# Designing an antibody Fv against a histidine phosphatase family protein

The target is a histidine phosphatase family protein from Zhenhengia yiwuensis: MLTLYITRHGETEWNIQKRMQGHKDSPLTEKGRKQAQALGNYLKNIPFEKVFVSDSNRAYETACTIMEERDVPIIKEVRLREMNIGIWEGSTFEEVERLDPIESYHFWHEPHLYKPQGGESFFNTRDRAYSFIQELIEQHQEGNILLVTHTITLKHIMSLWDEREVAELWNEPFVSQTSLSIVELEEGRGTIKAYAETPHLE

The starting Fv, with its heavy (HC) and light (LC) chains each numbered sequentially, is: VH: EVQLVQSGAEVKKPGESLKISCKGSGYKYNDFNIGWVRQMPGKGLEWMGFILYSEGEINYAPSFQGQVTISADKSISTAYLQWSSLKASDTAMYYCARLVRFYYHILMDSWGQGTLVTVSS VL: DIQMTQSPSSLSASVGDRVTITCRASQSIYSRLAWYQQKPGKAPKLLIYAAAKLQSGVPSRFSGSGSGTDFTLTISSLQPEDFATYYCQQYYSDLRTFGQGTKVEIK

This is the structural model for those sequences.
């Protein structure tokens, strides 16, 4: 049995500022580091074989903080990056909505209709996330693996098992920073044991 | 198929304390968030505030800050609205509603049946 | 505070009529508007969110439109069960505000 532990990076400066964050990056806040430390303590007794992490600094720092001094390989994986949001990156959600209200509405309420400008569609992000998970499952039949990624990519990964379509991507649950999702995989079948839960936070 | 069941109607005197409840069931995910709305007799709807339990966030509308206490017990999926000293002007119907988070805004998609609170001599 | 003004405050209509209710915000709320139906003695029911998205289980005769400050709820063919008070509500700010309500009476 393979068990996947999947989390979103800790709180960043751009999360506080409500800025669109995809391939561009910002530092973890002090709260973000504490969130990651709390998750690490919660998971300290899980014998992880590997950690796969988005190569964004915010995700990598989160993974390193979770694992601390544990002797487990941490492997950067570009297919775990957040959706590339193109020309919107670095702008606030309010600024984007003012400048392009139609595509802003699509992004949040009709993601299957969203047309990127210099970035990815939701389908592009889904395809690369699925490709990584399919390869992961083929290469690993048992053990525990930690995935450290981002909101949209995490929701696409989970959609393999909750069967939601892209149009429904933003449906509950809300994926908060360092939330924990758990999927158990056996004989090509996955079972969601937890989705975006925060037992390590108050 | 989220359901919210509120505690029964209350008849109270001015100065008495009161705690009413809102119990949720049918949650698909462990995301217990509740808003409170007041409706005075013959009047419209008034937002009172909310609790986002997973994050421990409580927010009050300004006119209700210091007038009521919003709390919850996640272990039994129950939210509370509490007065330390009721006034006759607190006579109203009180609704709870489930809050669903859409990134930077919160929407009420399911409502409890209401609790009628009557405060009179 | 964002003030929400509904019009009309009440109306009477016959079964089968097209009914239109308007809601105006005191400042732009973009598309962060919901419509609720409240029947006498009952809790409110969500009809429409995000200005125009129909809530699951709500009949297709209900529709919403608008953005910014001006919004409309339309009932294309009024049914007897649509006798109710309708409220708009903005959820752009933390301090949510409702319109004063529009009472729809079946003539």
């Amino acid at each position: 049995m393979l068990t996947l532990y999947i989390t979103r990076h800790g709180e960043t400066e751009w999360n506080i500022q409500k800025r669109m964050q995809g391939h561009k990056d910002s530092p973890l806040t002090e709260k973000g580091r504490k969130q990651a430390q709390a998750l690490g303590n919660y998971l300290k007794n899980i014998p992880f074989e590997k950690v796969f992490v988005s190569d964004s600094n915010r995700a990598y720092e989160t993974a390193c903080t979770i694992m601390e001094e544990r002797d487990v390989p941490i492997i950067k994986e570009v297919r775990l990056r957040e959706m590339n949001i193109g020309i919107w990156e670095g702008s606030t959600f309010e600024e984007v909505e003012r400048l392009d209200p139609i595509e802003s509405y699509h992004f949040w309420h009709e993601p299957h209709l969203y047309k990127p400008q210099g970035g990815e569609s939701f389908f592009n992000t889904r395809d690369r996330a699925y490709s990584f998970i399919q390869e992961l499952i083929e290469q690993h039949q048992e053990g525990n693996i930690l995935l450290v990624t981002h909101t949209i990519t995490l929701k696409h990964i989970m959609s393999l098992w909750d069967e939601r379509e892209v149009a429904e991507l933003w449906n509950e649950p809300f994926v908060s920073q360092t939330s924990l999702s758990i999927v158990e995989l056996e004989e090509g079948r996955g079972t969601i044991k937890a989705y975006a839960e925060t037992p390590h936070l108050e | 198929e989220v359901q919210l069941v509120q505690s029964g109607a209350e008849v109270k005197k001015p100065g008495e304390s009161l705690k009413i409840s809102c119990k949720g069931s049918g949650y698909k995910y462990n995301d217990f968030n509740i808003g409170w709305v007041r409706q005075m007799p013959g009047k419209g709807l008034e937002w009172m505030g909310f609790i986002l339990y997973s994050e421990g966030e409580i927010n009050y509308a300004p006119s209700f800050q210091g007038q009521v206490t919003i709390s919850a017990d996640k272990s039994i999926s129950t939210a509370y609205l509490q007065w330390s000293s009721l006034k006759a002007s607190d006579t109203a119907m009180y609704y709870c509603a489930r809050l669903v988070r859409f990134y930077y805004h919160i929407l009420m998609d399911s409502w409890g049946q209401g609790t009628l609170v009557t405060v009179s001599s | 505070d964002i003030q929400m003004t509904q019009s009309p405050s009440s109306l009477s209509a016959s079964v089968g009529d097209r009914v239109t209710i308007t809601c105006r915000a005191s400042q732009s709320i973009y598309s962060r508007l919901a419509w609720y139906q409240q029947k006498p003695g009952k809790a409110p029911k969500l009809l429409i969110y995000a200005a125009a998205k129909l809530q699951s289980g709500v009949p297709s005769r209900f529709s919403g439109s608008g953005s910014g400050t001006d919004f409309t709820l339309t009932i294309s063919s009024l049914q007897p069960e649509d006798f109710a008070t309708y409220y708009c509500q903005q959820y752009y700010s933390d301090l949510r505000t409702f319109g004063q309500g529009t009472k729809v009476e079946i003539k």

All structures and binding effects here come from computation, not experiment.

## Candidate 1

Q: What do HC Y103W and HC Y104P do together in CDR-H3?

A: They give a large predicted loss, so the starting design remains the baseline. Both tyrosines lie against the target's Phe93 and Trp108 (residues without HC or LC are the target's). HC Trp103 keeps Trp108 but trades Phe93 for Trp170 and Phe174, while HC Pro104 keeps both partners. Proline may constrain the loop, but neither mutation is isolated here.

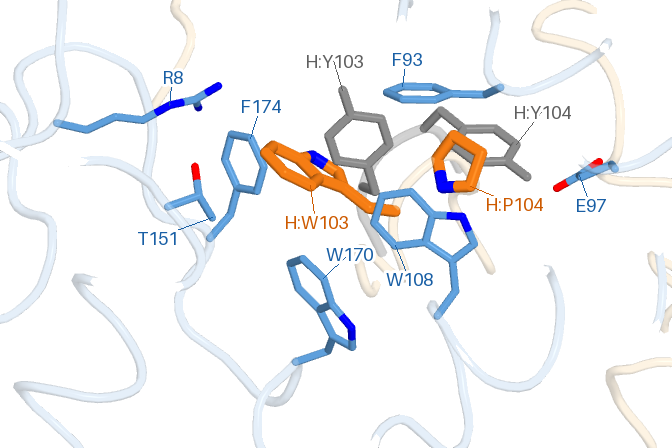
HC Y103W and Y104P near Phe93, Trp108, Trp170 and Phe174, with old side chains gray, new ones orange and target residues blue. Here and below, any dashes link polar atoms that lie close in one sampled model; only those that persist from model to model count as bonds in the text.

## Candidate 2

Q: How does LC Y30Q fare in CDR-L1?

A: It is a poorer predicted binder and is dropped. LC Tyr30 rests against the helical residues Glu97 and Arg98. Glutamine keeps Glu97 and hydrogen-bonds to the Glu94 backbone, but leaves Arg98. Broad ring contact seems worth more than the new bond.

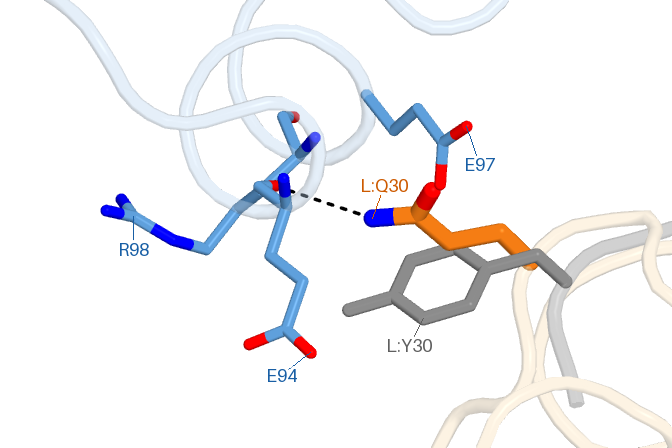
LC Y30Q beside Glu94, Glu97 and Arg98.

## Candidate 3

Q: What follows from HC S54N, HC H105W and LC R32Y?

A: They score above the baseline and become the new one. In CDR-H2, HC Asn54 hydrogen-bonds to Thr198, which serine only grazes. HC Trp105 meets Phe93 and Trp108, where histidine has no steady partner. LC Tyr32 replaces a salt bridge to Glu97 with a hydrogen bond and packing.

Elsewhere, HC Asp31 engages Pro173 and the Phe174 backbone, HC Tyr103 bonds to Arg8, and HC Tyr104 leaves Trp108. Added aromatic contact plausibly helps, though the three mutations share the credit.

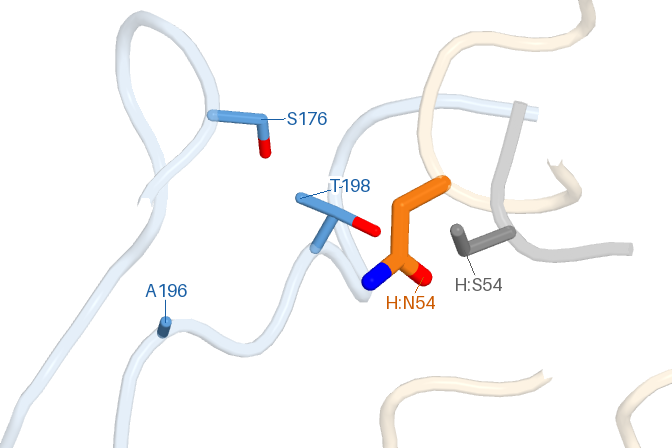
HC S54N with Ser176, Ala196 and Thr198.

## Candidate 4

Q: What about HC R101K, LC Y30F and LC K53N?

A: The set is expected to hurt and is not kept. HC Lys101 and LC Phe30 retain their predecessors' contacts. In CDR-L2, LC Asn53 bonds to Tyr105 but gives up lysine's salt bridge to Glu110 and hydrogen bond to the His109 backbone. The lost charge pair is a likely, unproven cause.

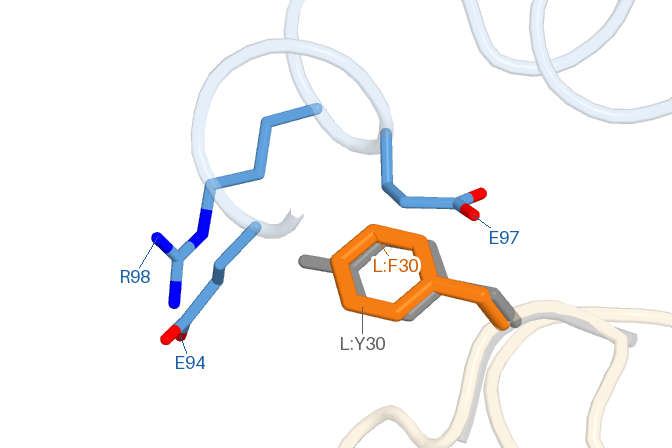
LC Y30F against Glu94, Glu97 and Arg98.

## Candidate 5

Q: How do HC E55S, HC W105K and LC Y30S compare with the baseline?

A: They score far below it and are discarded. The original residues touch Ser176, the Phe93/Trp108 pair and the Glu97/Arg98 pair, respectively. The mutant cannot be placed reliably on the target, so its contacts are unknown. Removing two rings at once may cost too much packing.

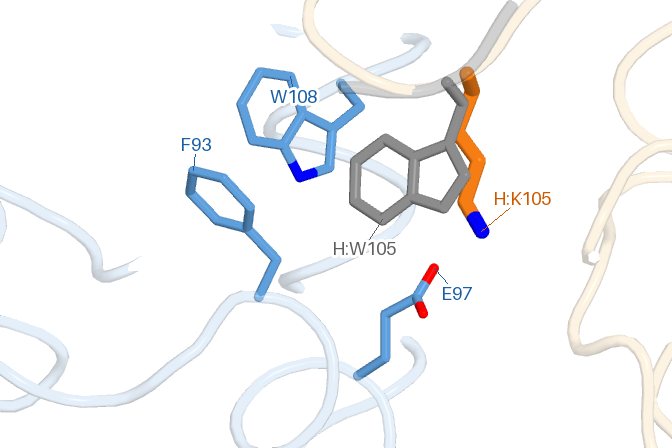
HC W105K with Phe93, Glu97 and Trp108.

## Candidate 6

Q: What happens with HC R101W in CDR-H3?

A: The predicted loss is large, and arginine stays. Either side chain touches Phe174, so the bulky ring finds no new partner, and HC Tyr103 loses its bond to Arg8. The site may prefer a flexible, charged chain, but the contacts do not explain so steep a drop.

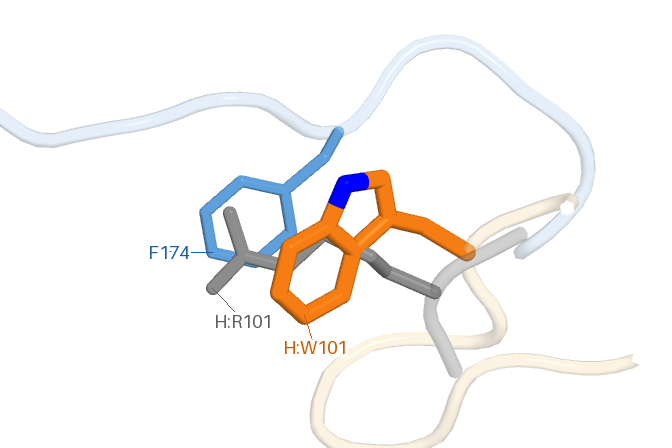
HC R101W next to Phe174.

## Candidate 7

Q: What is the effect of HC E55T in CDR-H2?

A: It is expected to hurt, so glutamate remains. The shorter threonine loses Ser176 and finds no lasting substitute, and neighboring HC Asn54 loses a hydrogen bond to Thr198. Glutamate's reach may help seat this loop.

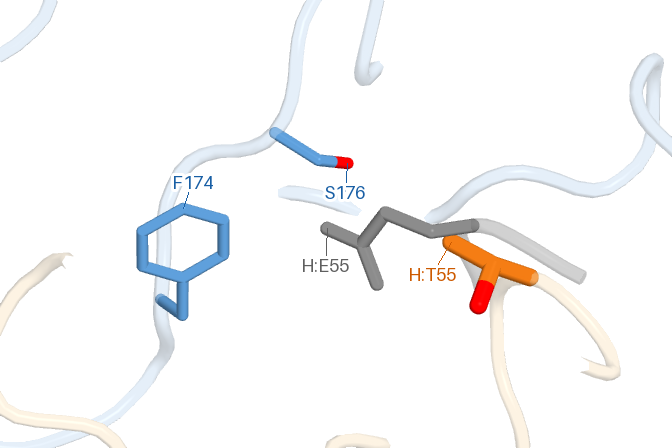
HC E55T near Phe174 and Ser176.

## Candidate 8

Q: Where do HC D31G, LC Y30I and LC Y32S leave the design?

A: It is a poorer predicted binder, and the baseline holds. In CDR-H1, HC Gly31 loses Pro173 and the bond to the Phe174 backbone. LC Ile30 keeps Glu97 but not Arg98, and LC Ser32 lets go of Glu97. A bond from HC Asn54 to Thr198 also disappears. The smaller residues probably cannot span these gaps.

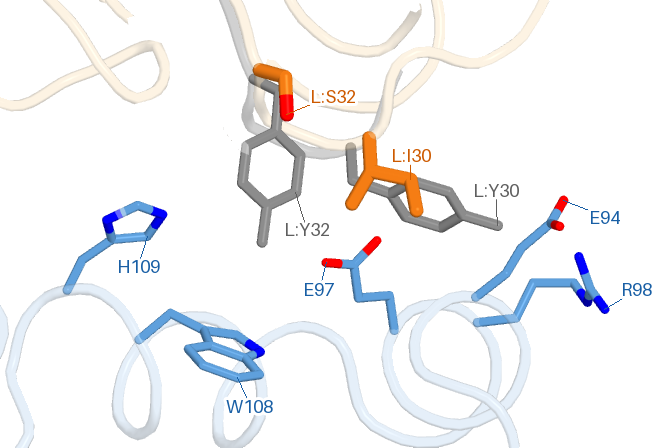
LC Y30I and Y32S with Glu94, Glu97, Arg98, Trp108 and His109.

## Candidate 9

Q: How does LC Y32W do in CDR-L1?

A: It brings a predicted gain and joins the baseline. Like tyrosine, tryptophan hydrogen-bonds to Glu97 and lies against it, but its larger ring also reaches Trp108 and His109. HC Tyr29 gains a bond to Asp162 too. The indole likely suits this spot by keeping a hydrogen-bond donor while covering more surface.

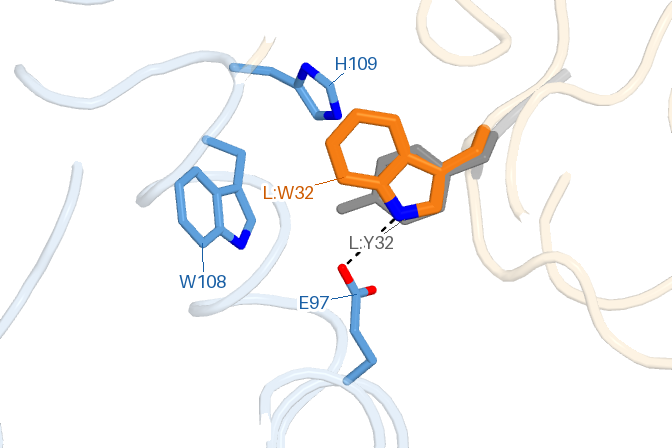
LC Y32W among Glu97, Trp108 and His109.

## Candidate 10

Q: What does HC Y104P do on its own?

A: It scores below the baseline and is set aside. Proline keeps tyrosine's contacts with Lys18 and Phe93 but cannot donate its hydrogen bond to the Asn15 backbone. HC Tyr103 loses its Arg8 bond, while HC Trp105 gains Glu97. The missing donor or a stiffer loop could be responsible.

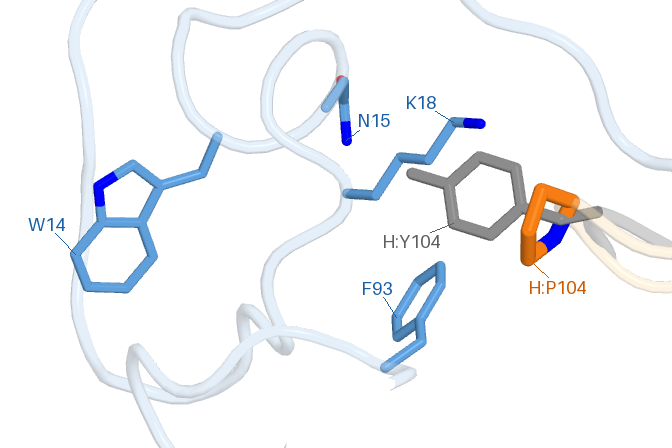
HC Y104P with Trp14, Asn15, Lys18 and Phe93.

## Candidate 11

Q: What comes of pairing HC F102I with LC A52K?

A: The pair makes a better predicted binder and is carried forward. HC Phe102 only brushes Trp108 and Trp170, whereas isoleucine settles against both. LC Lys52 lies along Tyr105, which alanine scarcely reaches, although LC Lys53 loses some contact with His109. Both new side chains may fit the target's rings better, but their contributions cannot be separated.

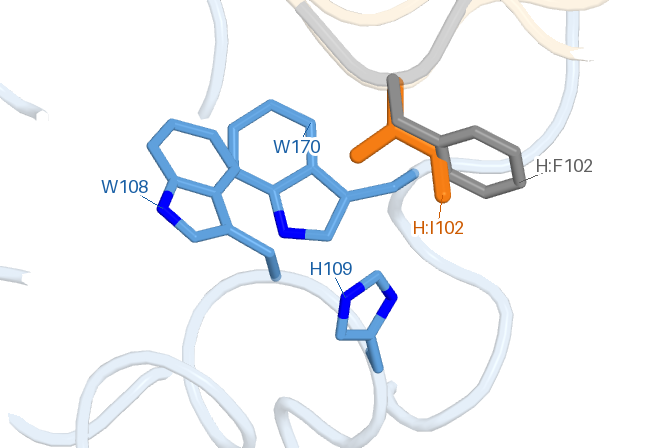
HC F102I beside Trp108, His109 and Trp170.

## Candidate 12

Q: How do LC S31Y, LC A50P and LC Y92L fare?

A: They produce a predicted loss and are not adopted. LC Tyr31 still touches Tyr105 but lacks serine's hydrogen bond to His109. LC Pro50 keeps its packing but loses alanine's backbone bond to Tyr105. In CDR-L3, LC Leu92 gives up a faint Glu94 contact.

HC Ile102 also trades Trp170 for His109, and the bonds from LC Lys53 to His109 and HC Tyr29 to Asp162 vanish. The thinner hydrogen-bond network is a plausible cause.

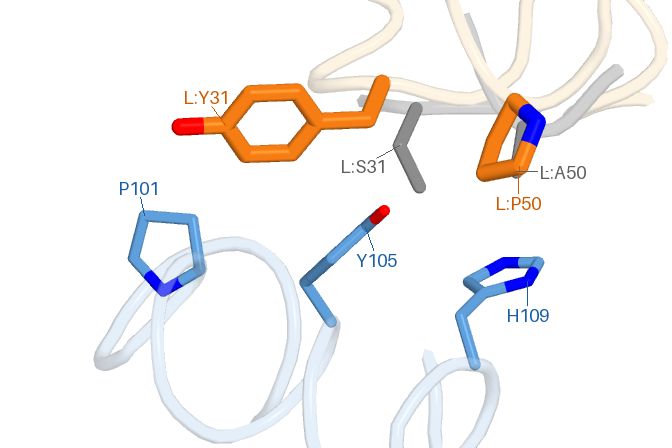
LC S31Y and A50P near Pro101, Tyr105 and His109.

## Candidate 13

Q: What if HC D31E accompanies HC Y104P?

A: The design scores far below the baseline, which stands. HC Glu31 keeps aspartate's contacts but brings its negative charge close to Glu172. HC Pro104 loses Asn15 and Lys18 while touching Phe93 and Trp108. HC Val100 gains Glu172, but HC Asn54 loses contacts with Thr198 and HC Tyr29 its Asp162 bond. Charge repulsion may compound the proline's earlier cost.

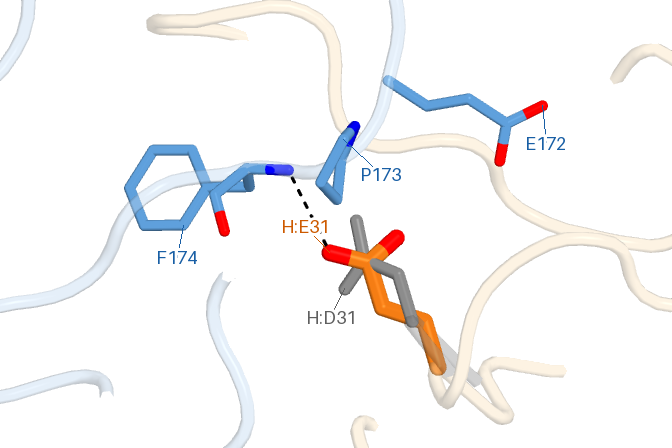
HC D31E with Glu172, Pro173 and Phe174.

## Candidate 14

Q: What results from HC Y103I with LC W32L?

A: This is a much poorer predicted binder, so neither is kept. HC Ile103 retains Trp108 and Trp170 but loses Arg8, Phe93, Thr151 and Phe174. LC Leu32 holds none of tryptophan's partners. HC Asp31 and HC Asn54 also lose contacts, while LC Tyr92 bonds to Glu94. Given candidate 9, losing the indole probably contributes.

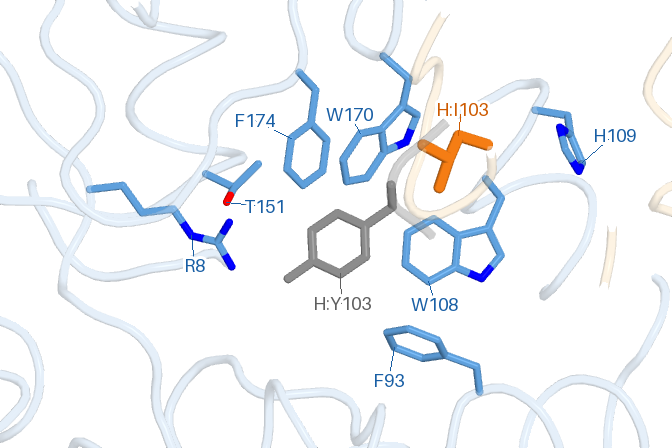
HC Y103I among Arg8, Phe93, Trp108, Thr151, Trp170 and Phe174.

## Candidate 15

Q: How about HC R101I, HC W105V and LC Y30K?

A: They are expected to hurt badly and are left behind. The original residues cover Phe174, the Phe93/Trp108 pair and the Glu94/Glu97/Arg98 face, respectively. No dependable binding arrangement emerges for the mutant. As in candidate 5, the same two rings are removed together, which suggests that at least one is an anchor.

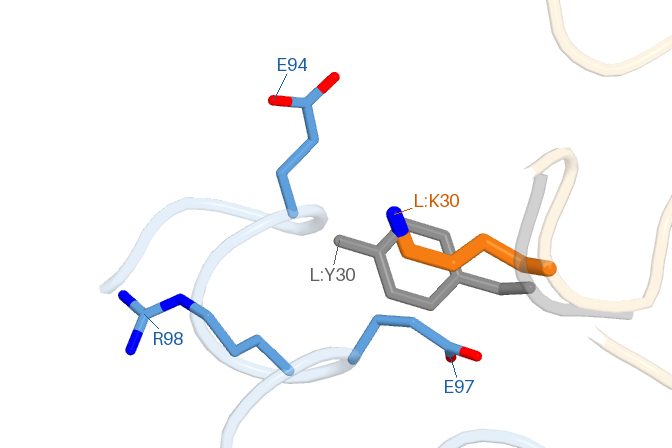
LC Y30K near Glu94, Glu97 and Arg98.

## Candidate 16

Q: What does HC Y103G do in CDR-H3?

A: Predicted binding is about unchanged, and the baseline keeps tyrosine. That side chain bonds to Arg8 and touches Phe93, Trp108, Thr151, Trp170 and Phe174, whereas glycine only skims Trp108 and Phe174. The contacts do not explain this tie. It does suggest that losing the Arg8 bond is not what drives the earlier losses.

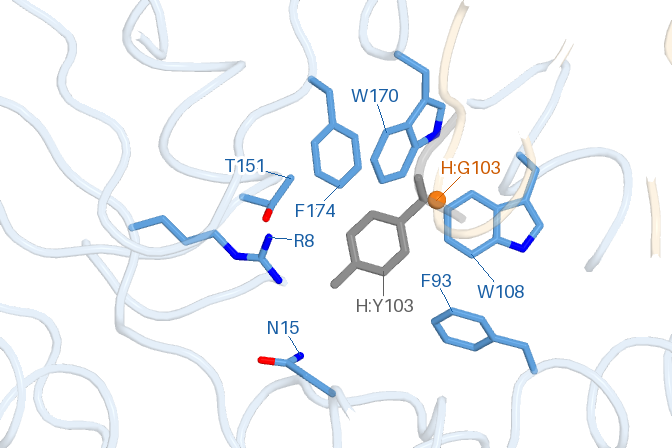
HC Y103G with Arg8, Phe93, Trp108, Thr151, Trp170 and Phe174.

## Candidate 17

Q: How do HC D31N, HC Y104W and LC A50V compare?

A: They score below the baseline and are dropped. HC Asn31 bonds to Glu172 instead of engaging Pro173 and Phe174. HC Trp104 and LC Val50 keep their packing but lose hydrogen bonds to Asn15 and Tyr105, respectively. HC Tyr29 also loses Asp162, and HC Tyr103 loses Thr151. Added bulk apparently does not repay the missing bonds.

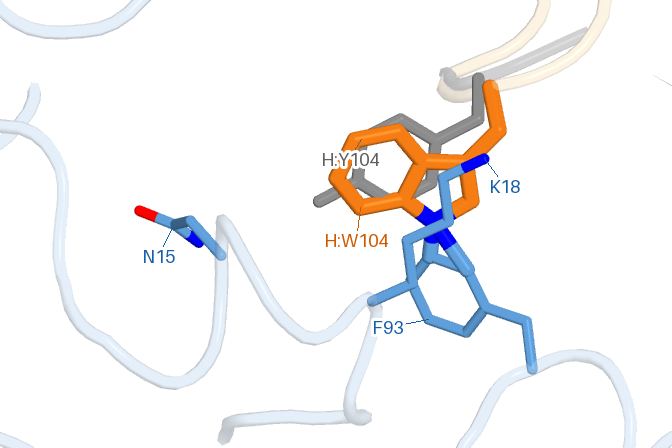
HC Y104W beside Asn15, Lys18 and Phe93.

## What this target wants

Candidate 11 is the best design, a far better predicted binder than the start, with a confidently modelled interface. It carries HC S54N, F102I and H105W, plus LC R32W (by way of tyrosine) and A52K.

Its sequence is: VH: EVQLVQSGAEVKKPGESLKISCKGSGYKYNDFNIGWVRQMPGKGLEWMGFILYNEGEINYAPSFQGQVTISADKSISTAYLQWSSLKASDTAMYYCARLVRIYYWILMDSWGQGTLVTVSS VL: DIQMTQSPSSLSASVGDRVTITCRASQSIYSWLAWYQQKPGKAPKLLIYAAKKLQSGVPSRFSGSGSGTDFTLTISSLQPEDFATYYCQQYYSDLRTFGQGTKVEIK

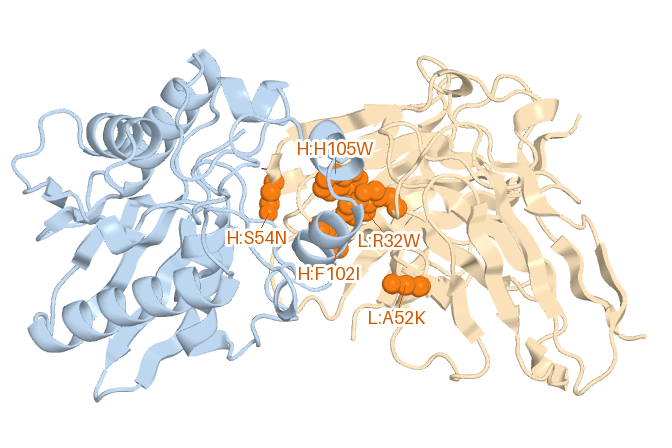
The final complex, with the target pale blue, the binder pale orange and side chains that differ from the start as orange spheres.

The predictions favor broad coverage of the target's aromatic patch and adjoining helix. The clearest single-mutation evidence supports tryptophan at LC 32, bridging Glu97, Trp108 and His109, and tyrosine at LC 30, across Glu97 and Arg98. HC Trp105 against Phe93 and Trp108, HC Ile102 against Trp108 and Trp170, and LC Lys52 along Tyr105 are favored only as parts of combinations.

Around this core, the predictions favor keeping HC Arg101 and HC Glu55 near Phe174, and a hydrogen-bonding tyrosine at HC 104. Grouped mutations also point to short polar side chains at HC 31, HC 54 and LC 31, alanine at LC 50, and a positive charge at LC 53 facing Glu110.

They disfavor proline at HC 104, tryptophan at HC 101 and, less certainly, a longer acid near Glu172 or removing several interface rings at once. Many contacts do not prove that a residue matters: HC Tyr103 is richly connected, yet glycine there is predicted to do about as well.